# Mutating a nanobody against a Thiohalophilus HPt domain

The target was an HPt (histidine-containing phosphotransfer) domain-containing protein from Thiohalophilus.

Target sequence: MAENSSSTDNRALLDKDQALEQAGGSESLARELFGMLLDDLPVLRQQLQQAIADDRADAMWDHAHKLYGSTVYCGVPALREAARAMEECIKQQNKAELTACFAQLAAEIERLLEQGPQLTEQLRRDE

Starting nanobody, numbered sequentially along the chain: QVQLQESGGGLVQAGGSLRLSCAASGNNISNAAIGWYRQAPGKEREFVAAILRYDNTYYADSVKGRFTISRDNAKNTVYLQMNSLKPEDTAVYYCASLLSGYWGQGTQVTVSS

In silico complex, binder last:
Amino acid sequence: MAENSSSTDNRALLDKDQALEQAGGSESLARELFGMLLDDLPVLRQQLQQAIADDRADAMWDHAHKLYGSTVYCGVPALREAARAMEECIKQQNKAELTACFAQLAAEIERLLEQGPQLTEQLRRDE
Amino acid sequence: QVQLQESGGGLVQAGGSLRLSCAASGNNISNAAIGWYRQAPGKEREFVAAILRYDNTYYADSVKGRFTISRDNAKNTVYLQMNSLKPEDTAVYYCASLLSGYWGQGTQVTVSS
């Protein structure tokens, strides 16, 4: 299980204010974007996992970069940080480190998917 | 790396029309949710319109019925058709990739009475 050791981090799976700001204050748009992220994450994870297993460097980067891009806008700081770290691991081309970085990323994806319905409701409850 | 470039701004009389373009380059556009935002001098940036995957569209109340957002995937370009322009629409218009956080440099739209 990947460690999240931020000293001020409330296990920030969702930063609601950031998500709403990016959506112009629209709860419905923020929820749609978050839903798109949740829908895409299993496929993105599998594609990246397969690229690592196949040792395909260009594919690893492409899938990790897509995954990172998917997380930047949706107010998901824990996952975004894990995705950024994964990109850095790929740039360094260290196979042992790739395994650890991917395990941490996969754990953050699992945490977000598990709590998805509850987090989506937070975007509905504002005001 | 995704880059966004707006074009199509300019000076137009009230009641006129402009079409803005947001051309994207890079390897992440296929799943992009693209939005248009605008900022008038001394005001906060405000949401204008967005187009998401499957062409679901969203509009600010102030532009509904006058503006139309669309996408041409073959050209990696999103358009904002602006009809019935008002002086209140004067602003710098920015496009942004909503699921990646990338923003363009902006294009000026000026609507004269």

All structures and binding effects here were predicted by computer, and none was measured in an experiment.

## Variant 1

The Leu98Asp and Gly101Tyr variant was predicted to lose affinity for the target, so the starting design stayed. In the nanobody's CDR3, Leu98 had rested against the target's Leu33 and Tyr73, while Gly101 only grazed Tyr73. The variant had no reliable binding pose. Burying a carboxylate against nonpolar side chains is usually costly, though the added tyrosine may have contributed too.

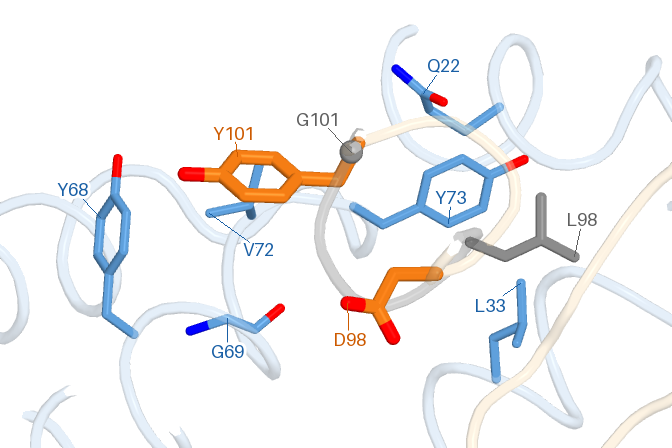
Leu98Asp and Gly101Tyr overlaid on the earlier pose near target Leu33 and Tyr73, with old side chains gray, new ones orange and target residues blue. These views use one predicted model apiece and draw its polar contacts as dashes; only those that persist from model to model count as bonds in the text.

## Variant 2

Against the target, Arg53Trp, Tyr58Asp and Leu98Arg made for a far worse predicted binder. In CDR2, Arg53 had lain against the target's Met36 and formed a salt bridge with its Asp40, and Tyr58 had covered its Leu29. The mutations removed that positive charge and put charges at two nonpolar contacts. Any of these could explain why no dependable pose emerged.

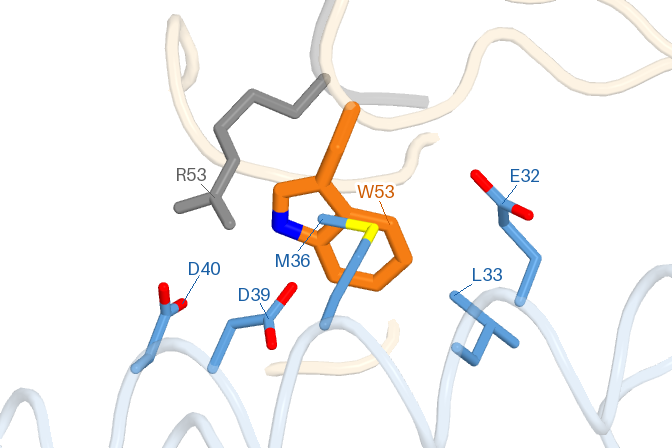
Arg53Trp overlaid on the earlier pose, near target Met36, Asp39 and Asp40.

## Variant 3

All told, the Tyr58Trp and Ser100Thr variant bound the target more strongly in the model, and it became the best design so far. Where Tyr58 had packed only against the target's Leu29, Trp58 also reached its Ser28 and Glu32, hydrogen bonding to Ser28. In CDR3, Ser100 had brushed the target's Gly69 and Tyr73, and Thr100 brushed just Gly69.

The target's Glu32 also traded a hydrogen bond with the nanobody's Asn56 for a salt bridge with Arg53. The broad indole ring seemed the likelier source of the gain, but neither mutation was tried alone.

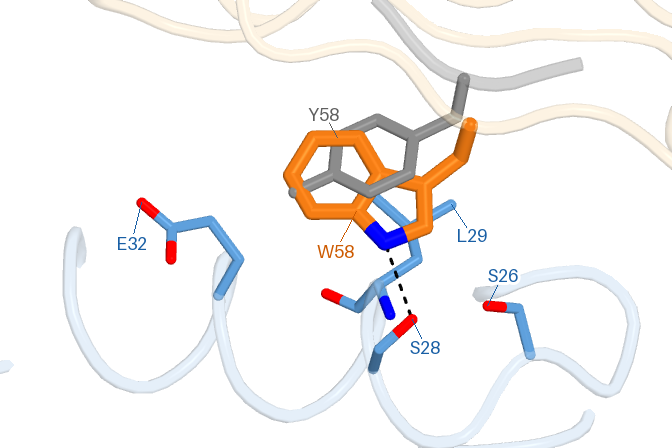
Tyr58Trp beside target Ser28, Leu29 and Glu32.

## Variant 4

The variant with Ala50Arg, Ser97Ile and Leu98Gly was predicted to lose much of its affinity. Ala50 in CDR2 had sat against the target's Leu29, probably a poor place for a long, charged side chain. Glycine removed the side chain facing the target's Leu33 and Tyr73, while Ser97 had no lasting contact to lose. The model could not place this variant convincingly.

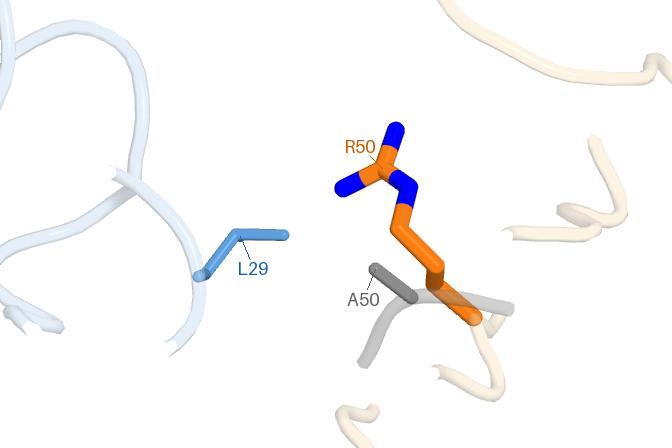
Ala50Arg next to target Leu29.

## Variant 5

Together, Leu52His, Arg53Val and Trp58Leu made for a much worse computed binder. Leu52 in CDR2 had nestled among the target's helical residues Leu29, Glu32, Leu33 and Met36, a mostly greasy surface that may suit histidine less well. Valine could not keep Arg53's salt bridges, by then with target Glu32 and Asp39, and leucine could not supply Trp58's hydrogen bond. The resulting pose was too uncertain to separate these effects.

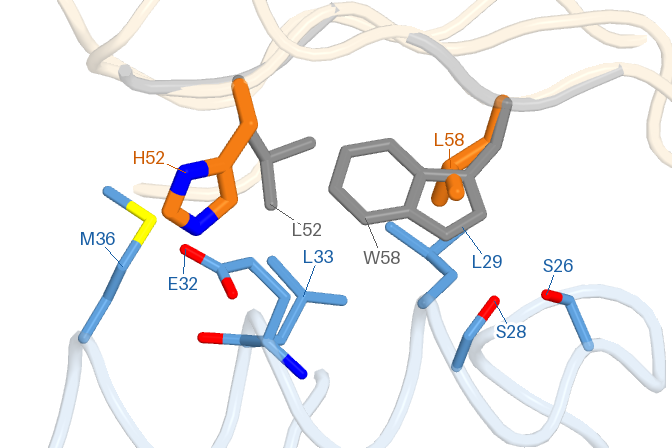
Leu52His and Trp58Leu overlaid on the earlier pose, near target Ser28, Leu29, Glu32, Leu33 and Met36.

## Variant 6

With Ala96Phe, Ser97Val, Leu98Val and Thr100Ser, the nanobody was predicted to bind far more weakly. Of these CDR3 residues, only Leu98 had made substantial contact, with Ala96 just touching the target's Tyr73 and Thr100 its Gly69. Valine may have been too short at 98, or phenylalanine too bulky at 96, but there was no trustworthy pose to check.

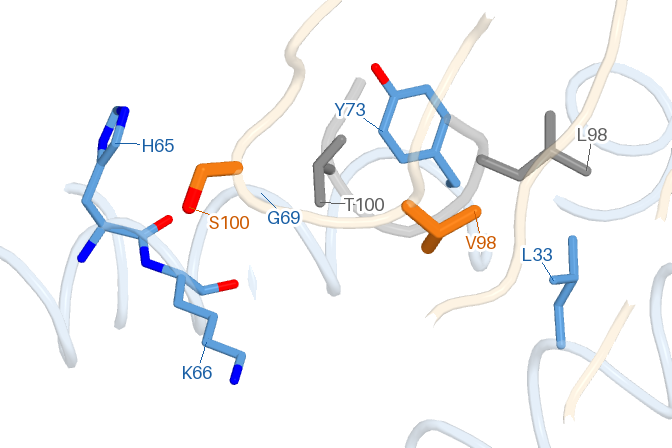
Leu98Val and Thr100Ser near target Leu33, Gly69 and Tyr73.

## Variant 7

The Trp58Arg, Ser97Leu, Leu98Met and Leu99Ser variant showed a large predicted loss of affinity. Leu99 in CDR3 had leaned on the target's Leu33 and Met36, with a backbone-to-backbone hydrogen bond to its Ser70. Serine offered little nonpolar surface there, and arginine replaced the ring over the target's Leu29. Weakening both loops at once may be why no firm pose was found.

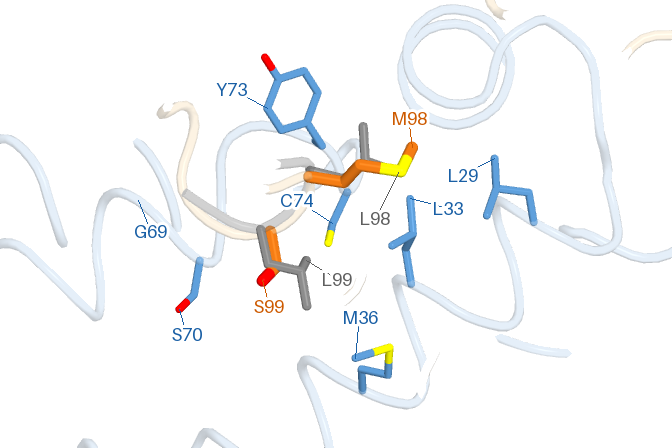
Leu99Ser and Leu98Met near target Leu33, Met36, Ser70 and Tyr73.

## Variant 8

Against the target, Arg53Thr, Ser97Arg and Leu98Trp made for a far worse binder in the model. Threonine could not pair with the target's acidic residues as Arg53 had, and tryptophan may have fitted badly between its Leu33 and Tyr73. With the pose unresolved, the blame could not be assigned.

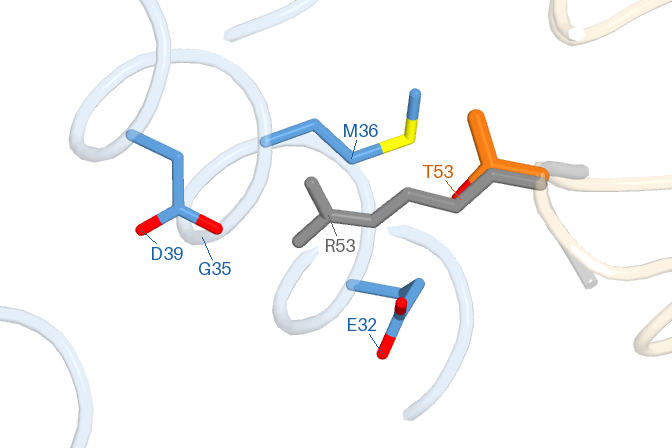
Arg53Thr overlaid on the earlier pose, near target Glu32, Met36 and Asp39.

## Variant 9

On its own, Leu98Ala was predicted to make the nanobody bind far more weakly. Trimming this side chain to a methyl group was enough to leave no credible pose. That suggested that filling the space against the target's Leu33 and Tyr73 was central to the interface.

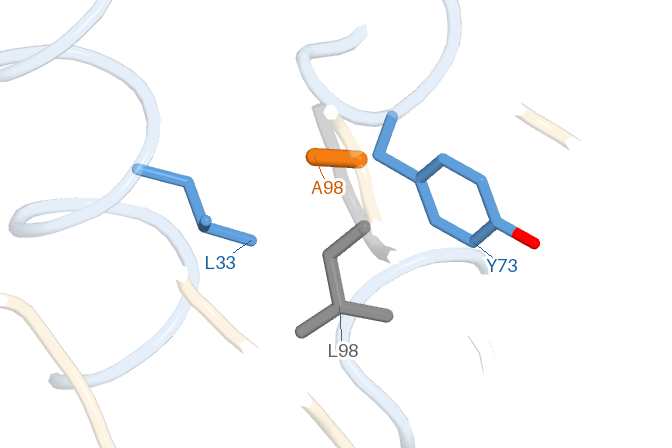
Leu98Ala overlaid on the earlier pose, beside target Leu33 and Tyr73.

## Variant 10

The variant combining Ser97Thr, Leu98Val, Leu99Tyr and Tyr102Leu was expected to lose a great deal of affinity. Ser97 and Tyr102 had no consistent target contacts, which pointed toward the two leucines. Valine shortened the reach at 98, and tyrosine may have crowded the target's Leu33 and Met36 at 99. The model did not settle on a pose.

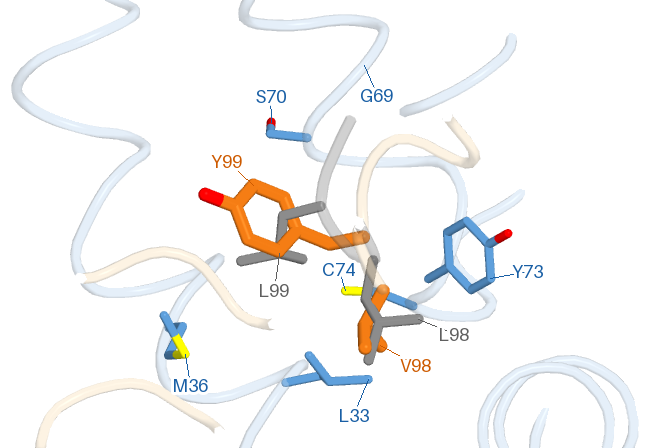
Leu99Tyr and Leu98Val overlaid on the earlier pose, near target Leu33, Met36, Ser70 and Tyr73.

## Variant 11

As a pair, Leu52Phe and Leu98Val made for a much worse predicted binder, with no reliable pose. Both leucines had touched the target's Leu33, and both replacements were still hydrophobic. Shape therefore seemed to matter as well, whether the trouble was the larger ring at 52 or the shorter side chain at 98.

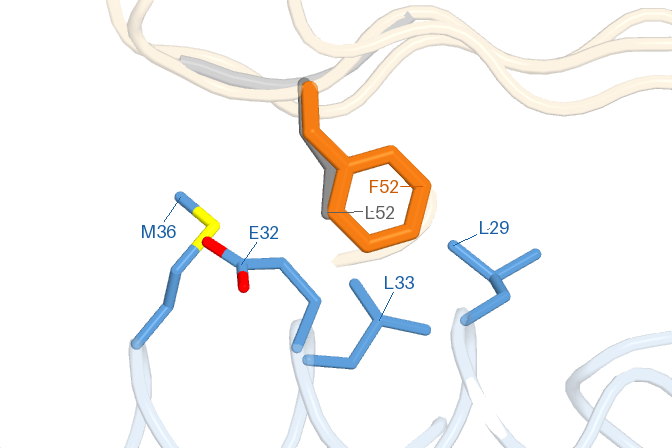
Leu52Phe overlaid on the earlier pose, among target Leu29, Glu32, Leu33 and Met36.

## Variant 12

All told, the Arg53Ala variant bound the target more weakly in the prediction. Arg53 had bridged to the target's Glu32 and Asp39 and packed against its Met36, whereas alanine kept no stable contact. Arginine probably suited this spot because its nonpolar stem could rest on methionine while its charged tip reached the acids.

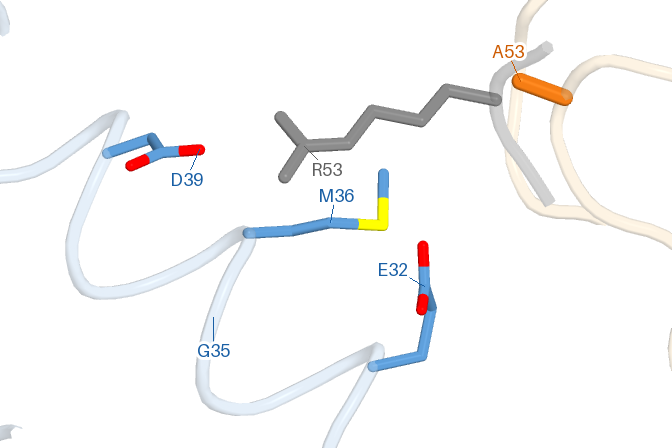
Arg53Ala near target Glu32, Met36 and Asp39.

## Variant 13

The Ala96Ile variant was predicted to gain affinity and became the best design so far. Ala96 had only skimmed Tyr73, which lies in a target loop, but isoleucine packed against it. The extra nonpolar surface plausibly closed a gap beside that ring.

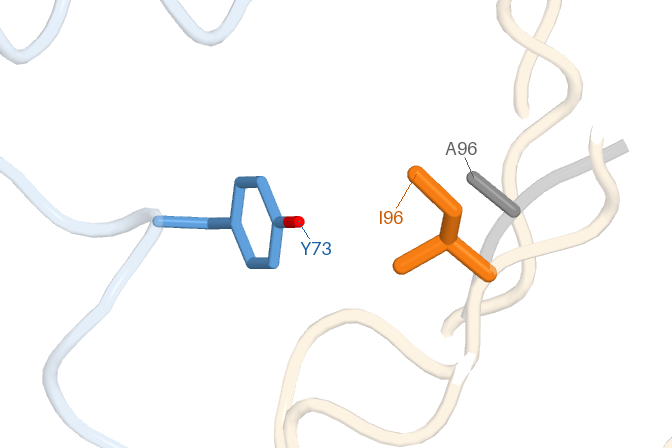
Ala96Ile beside target Tyr73.

## Variant 14

Against the target, Ser97Glu and Leu99Ala made for a far worse computed binder. Ser97 had no regular contact, while Leu99 had been resting on the target's Met36. No convincing pose remained. Losing that packing while position 98 still held leucine was one plausible cause, though the new charge could not be ruled out.

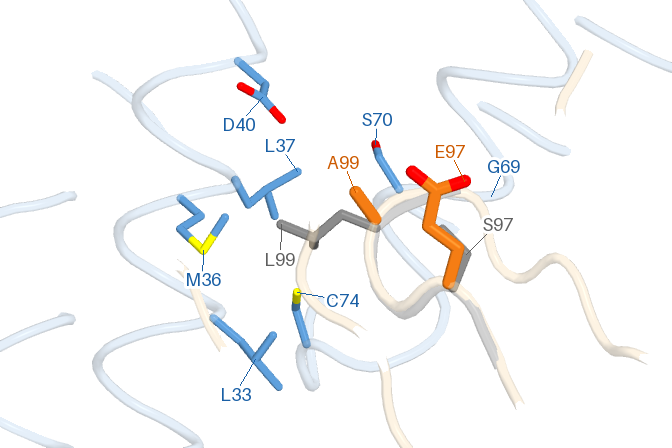
Leu99Ala and Ser97Glu overlaid on the earlier pose, near target Leu33, Met36 and Asp40.

## Variant 15

With Ile29Leu, Tyr54Ser, Leu98Tyr and Leu99Ala, the nanobody was predicted to bind more strongly, making this the best design so far. Its positions 29 in CDR1 and 54 in CDR2 had no steady target contact before or after. Tyr98 kept leucine's packing against the target's Leu33 and Tyr73, while Ala99 only lightly touched its Met36, Asp40, Lys66 and Ser70.

Other contacts shifted too. The nanobody's framework Tyr37 now packed against the target's Tyr73, and Thr100 against its Lys66. Leu52 left the target's Met36, and Arg53 switched from target Glu32 and Asp39 to Asp40. Since Leu99Ala had just been part of a large predicted loss, a bigger residue at 98 may have complemented a smaller one at 99, although that pair was not isolated.

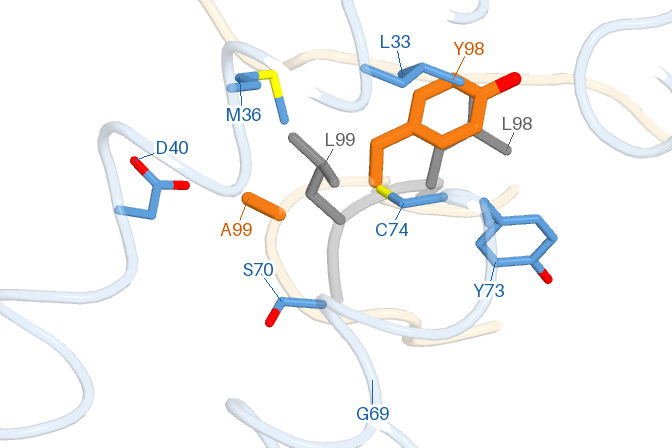
Leu99Ala and Leu98Tyr near target Leu33, Met36, Ser70 and Tyr73.

## Variant 16

The Tyr98Gly variant was predicted to lose affinity sharply. Without the ring against the target's Leu33 and Tyr73, the model found no dependable pose. As with Leu98Ala, this suggested a need for a substantial side chain here, and glycine may also have loosened the loop.

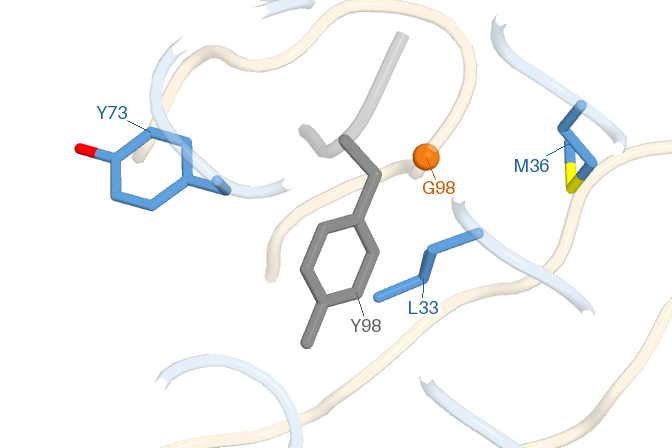
Tyr98Gly near target Leu33, Met36 and Tyr73.

## Variant 17

Together, Asn28Thr, Asn31Arg and Ser97Glu made for a better predicted binder, which became the best design so far. None of these nanobody positions, 28 and 31 in CDR1 and 97 in CDR3, held a target contact before or after, so contacts did not explain the gain. The result did show that Glu97 was tolerated in this background.

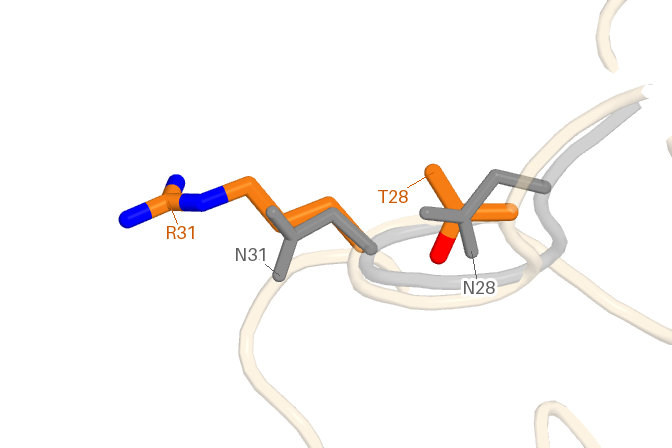
Asn28Thr and Asn31Arg, with no target residue close enough to be drawn.

## Variant 18

All told, the Arg31Asn, Asn56Arg, Ile96Ala and Thr100Ser variant was predicted to bind about as well as the best design so far, which was kept. Arg56 in CDR2 made a salt bridge with the target's Glu32, where Asn56 had been out of contact. Ser100 only brushed the target's Lys66, Gly69 and Ser70, giving up threonine's packing on Lys66, and position 31 stayed off the interface.

Ala96 still packed against the target's Tyr73, so isoleucine may have mattered less in this background. Gains and losses could also have canceled.

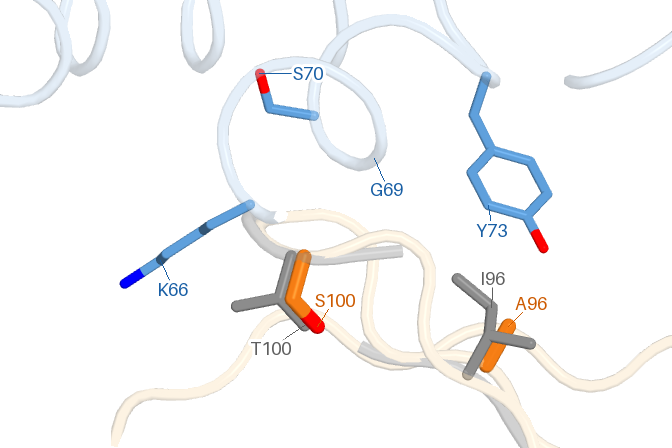
Thr100Ser and Ile96Ala near target Lys66, Gly69, Ser70 and Tyr73.

## Variant 19

The Ala99Leu variant was predicted to lose affinity and was not kept. Leucine packed against the target's Met36 and Ser70, which alanine had only grazed, so the added contact did not explain the loss. Perhaps, with Tyr98 next door, the larger side chain kept the loop from seating as well.

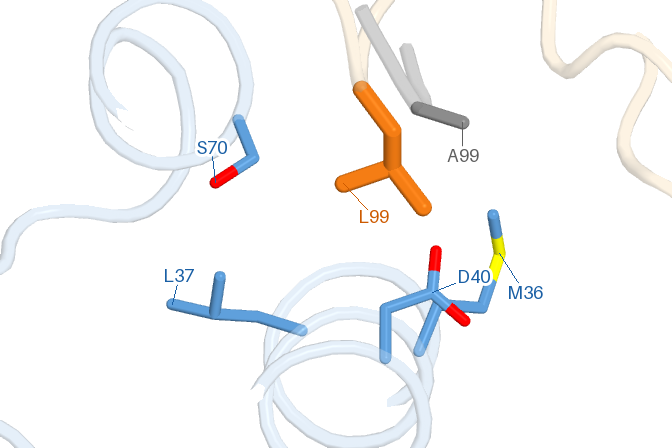
Ala99Leu near target Met36, Asp40 and Ser70.

## The resulting design and what the target wants

The best design overall was variant 17, with a confidently modelled interface and far better predicted binding than the start. It carried Asn28Thr, Ile29Leu, Asn31Arg, Tyr54Ser, Tyr58Trp, Ala96Ile, Ser97Glu, Leu98Tyr, Leu99Ala and Ser100Thr.

Final sequence: QVQLQESGGGLVQAGGSLRLSCAASGNTLSRAAIGWYRQAPGKEREFVAAILRSDNTWYADSVKGRFTISRDNAKNTVYLQMNSLKPEDTAVYYCIEYATGYWGQGTQVTVSS

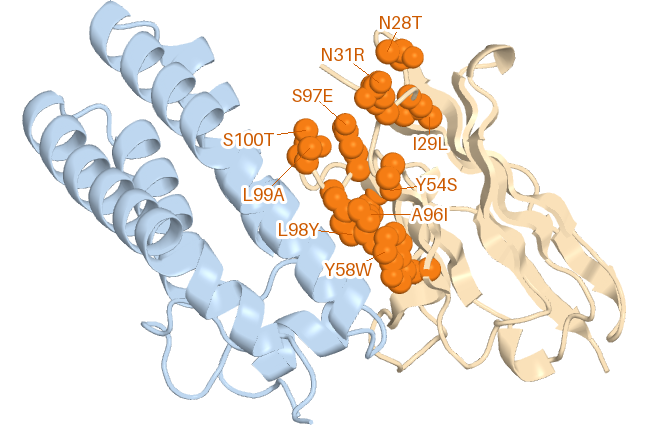
The whole final complex, with the target pale blue, the nanobody pale orange and side chains that differ from the start shown as orange spheres.

The predictions favored covering the target's Leu29, Leu33, Met36 and Tyr73 with well-fitted nonpolar side chains. The clearest need was at nanobody position 98, where leucine or tyrosine packed against target Leu33 and Tyr73. With Tyr98, alanine was preferred to leucine at 99. Isoleucine at 96 added packing on target Tyr73, at least while 98 was leucine, and Thr100 rested on target Lys66.

In CDR2, the favored designs kept Ala50 and Leu52 against the target's Leu29, with the broad Trp58 ring beside them hydrogen bonding to target Ser28. Position 53 favored arginine, which could lie along the target's Met36 and reach a nearby acid. The framework took part too, though it was never varied. Phe47 covered target Ala23, Gly24 and Leu29, and Tyr37 packed on target Tyr73 and hydrogen bonded to the backbone of target Gln22.

The predictions argued most directly against shrinking position 98 to alanine or glycine, removing Arg53, and pairing Leu99 with Tyr98. Charges at 50, 58 or 98 and replacements for Leu52 also looked best avoided, although those were only tried alongside other mutations.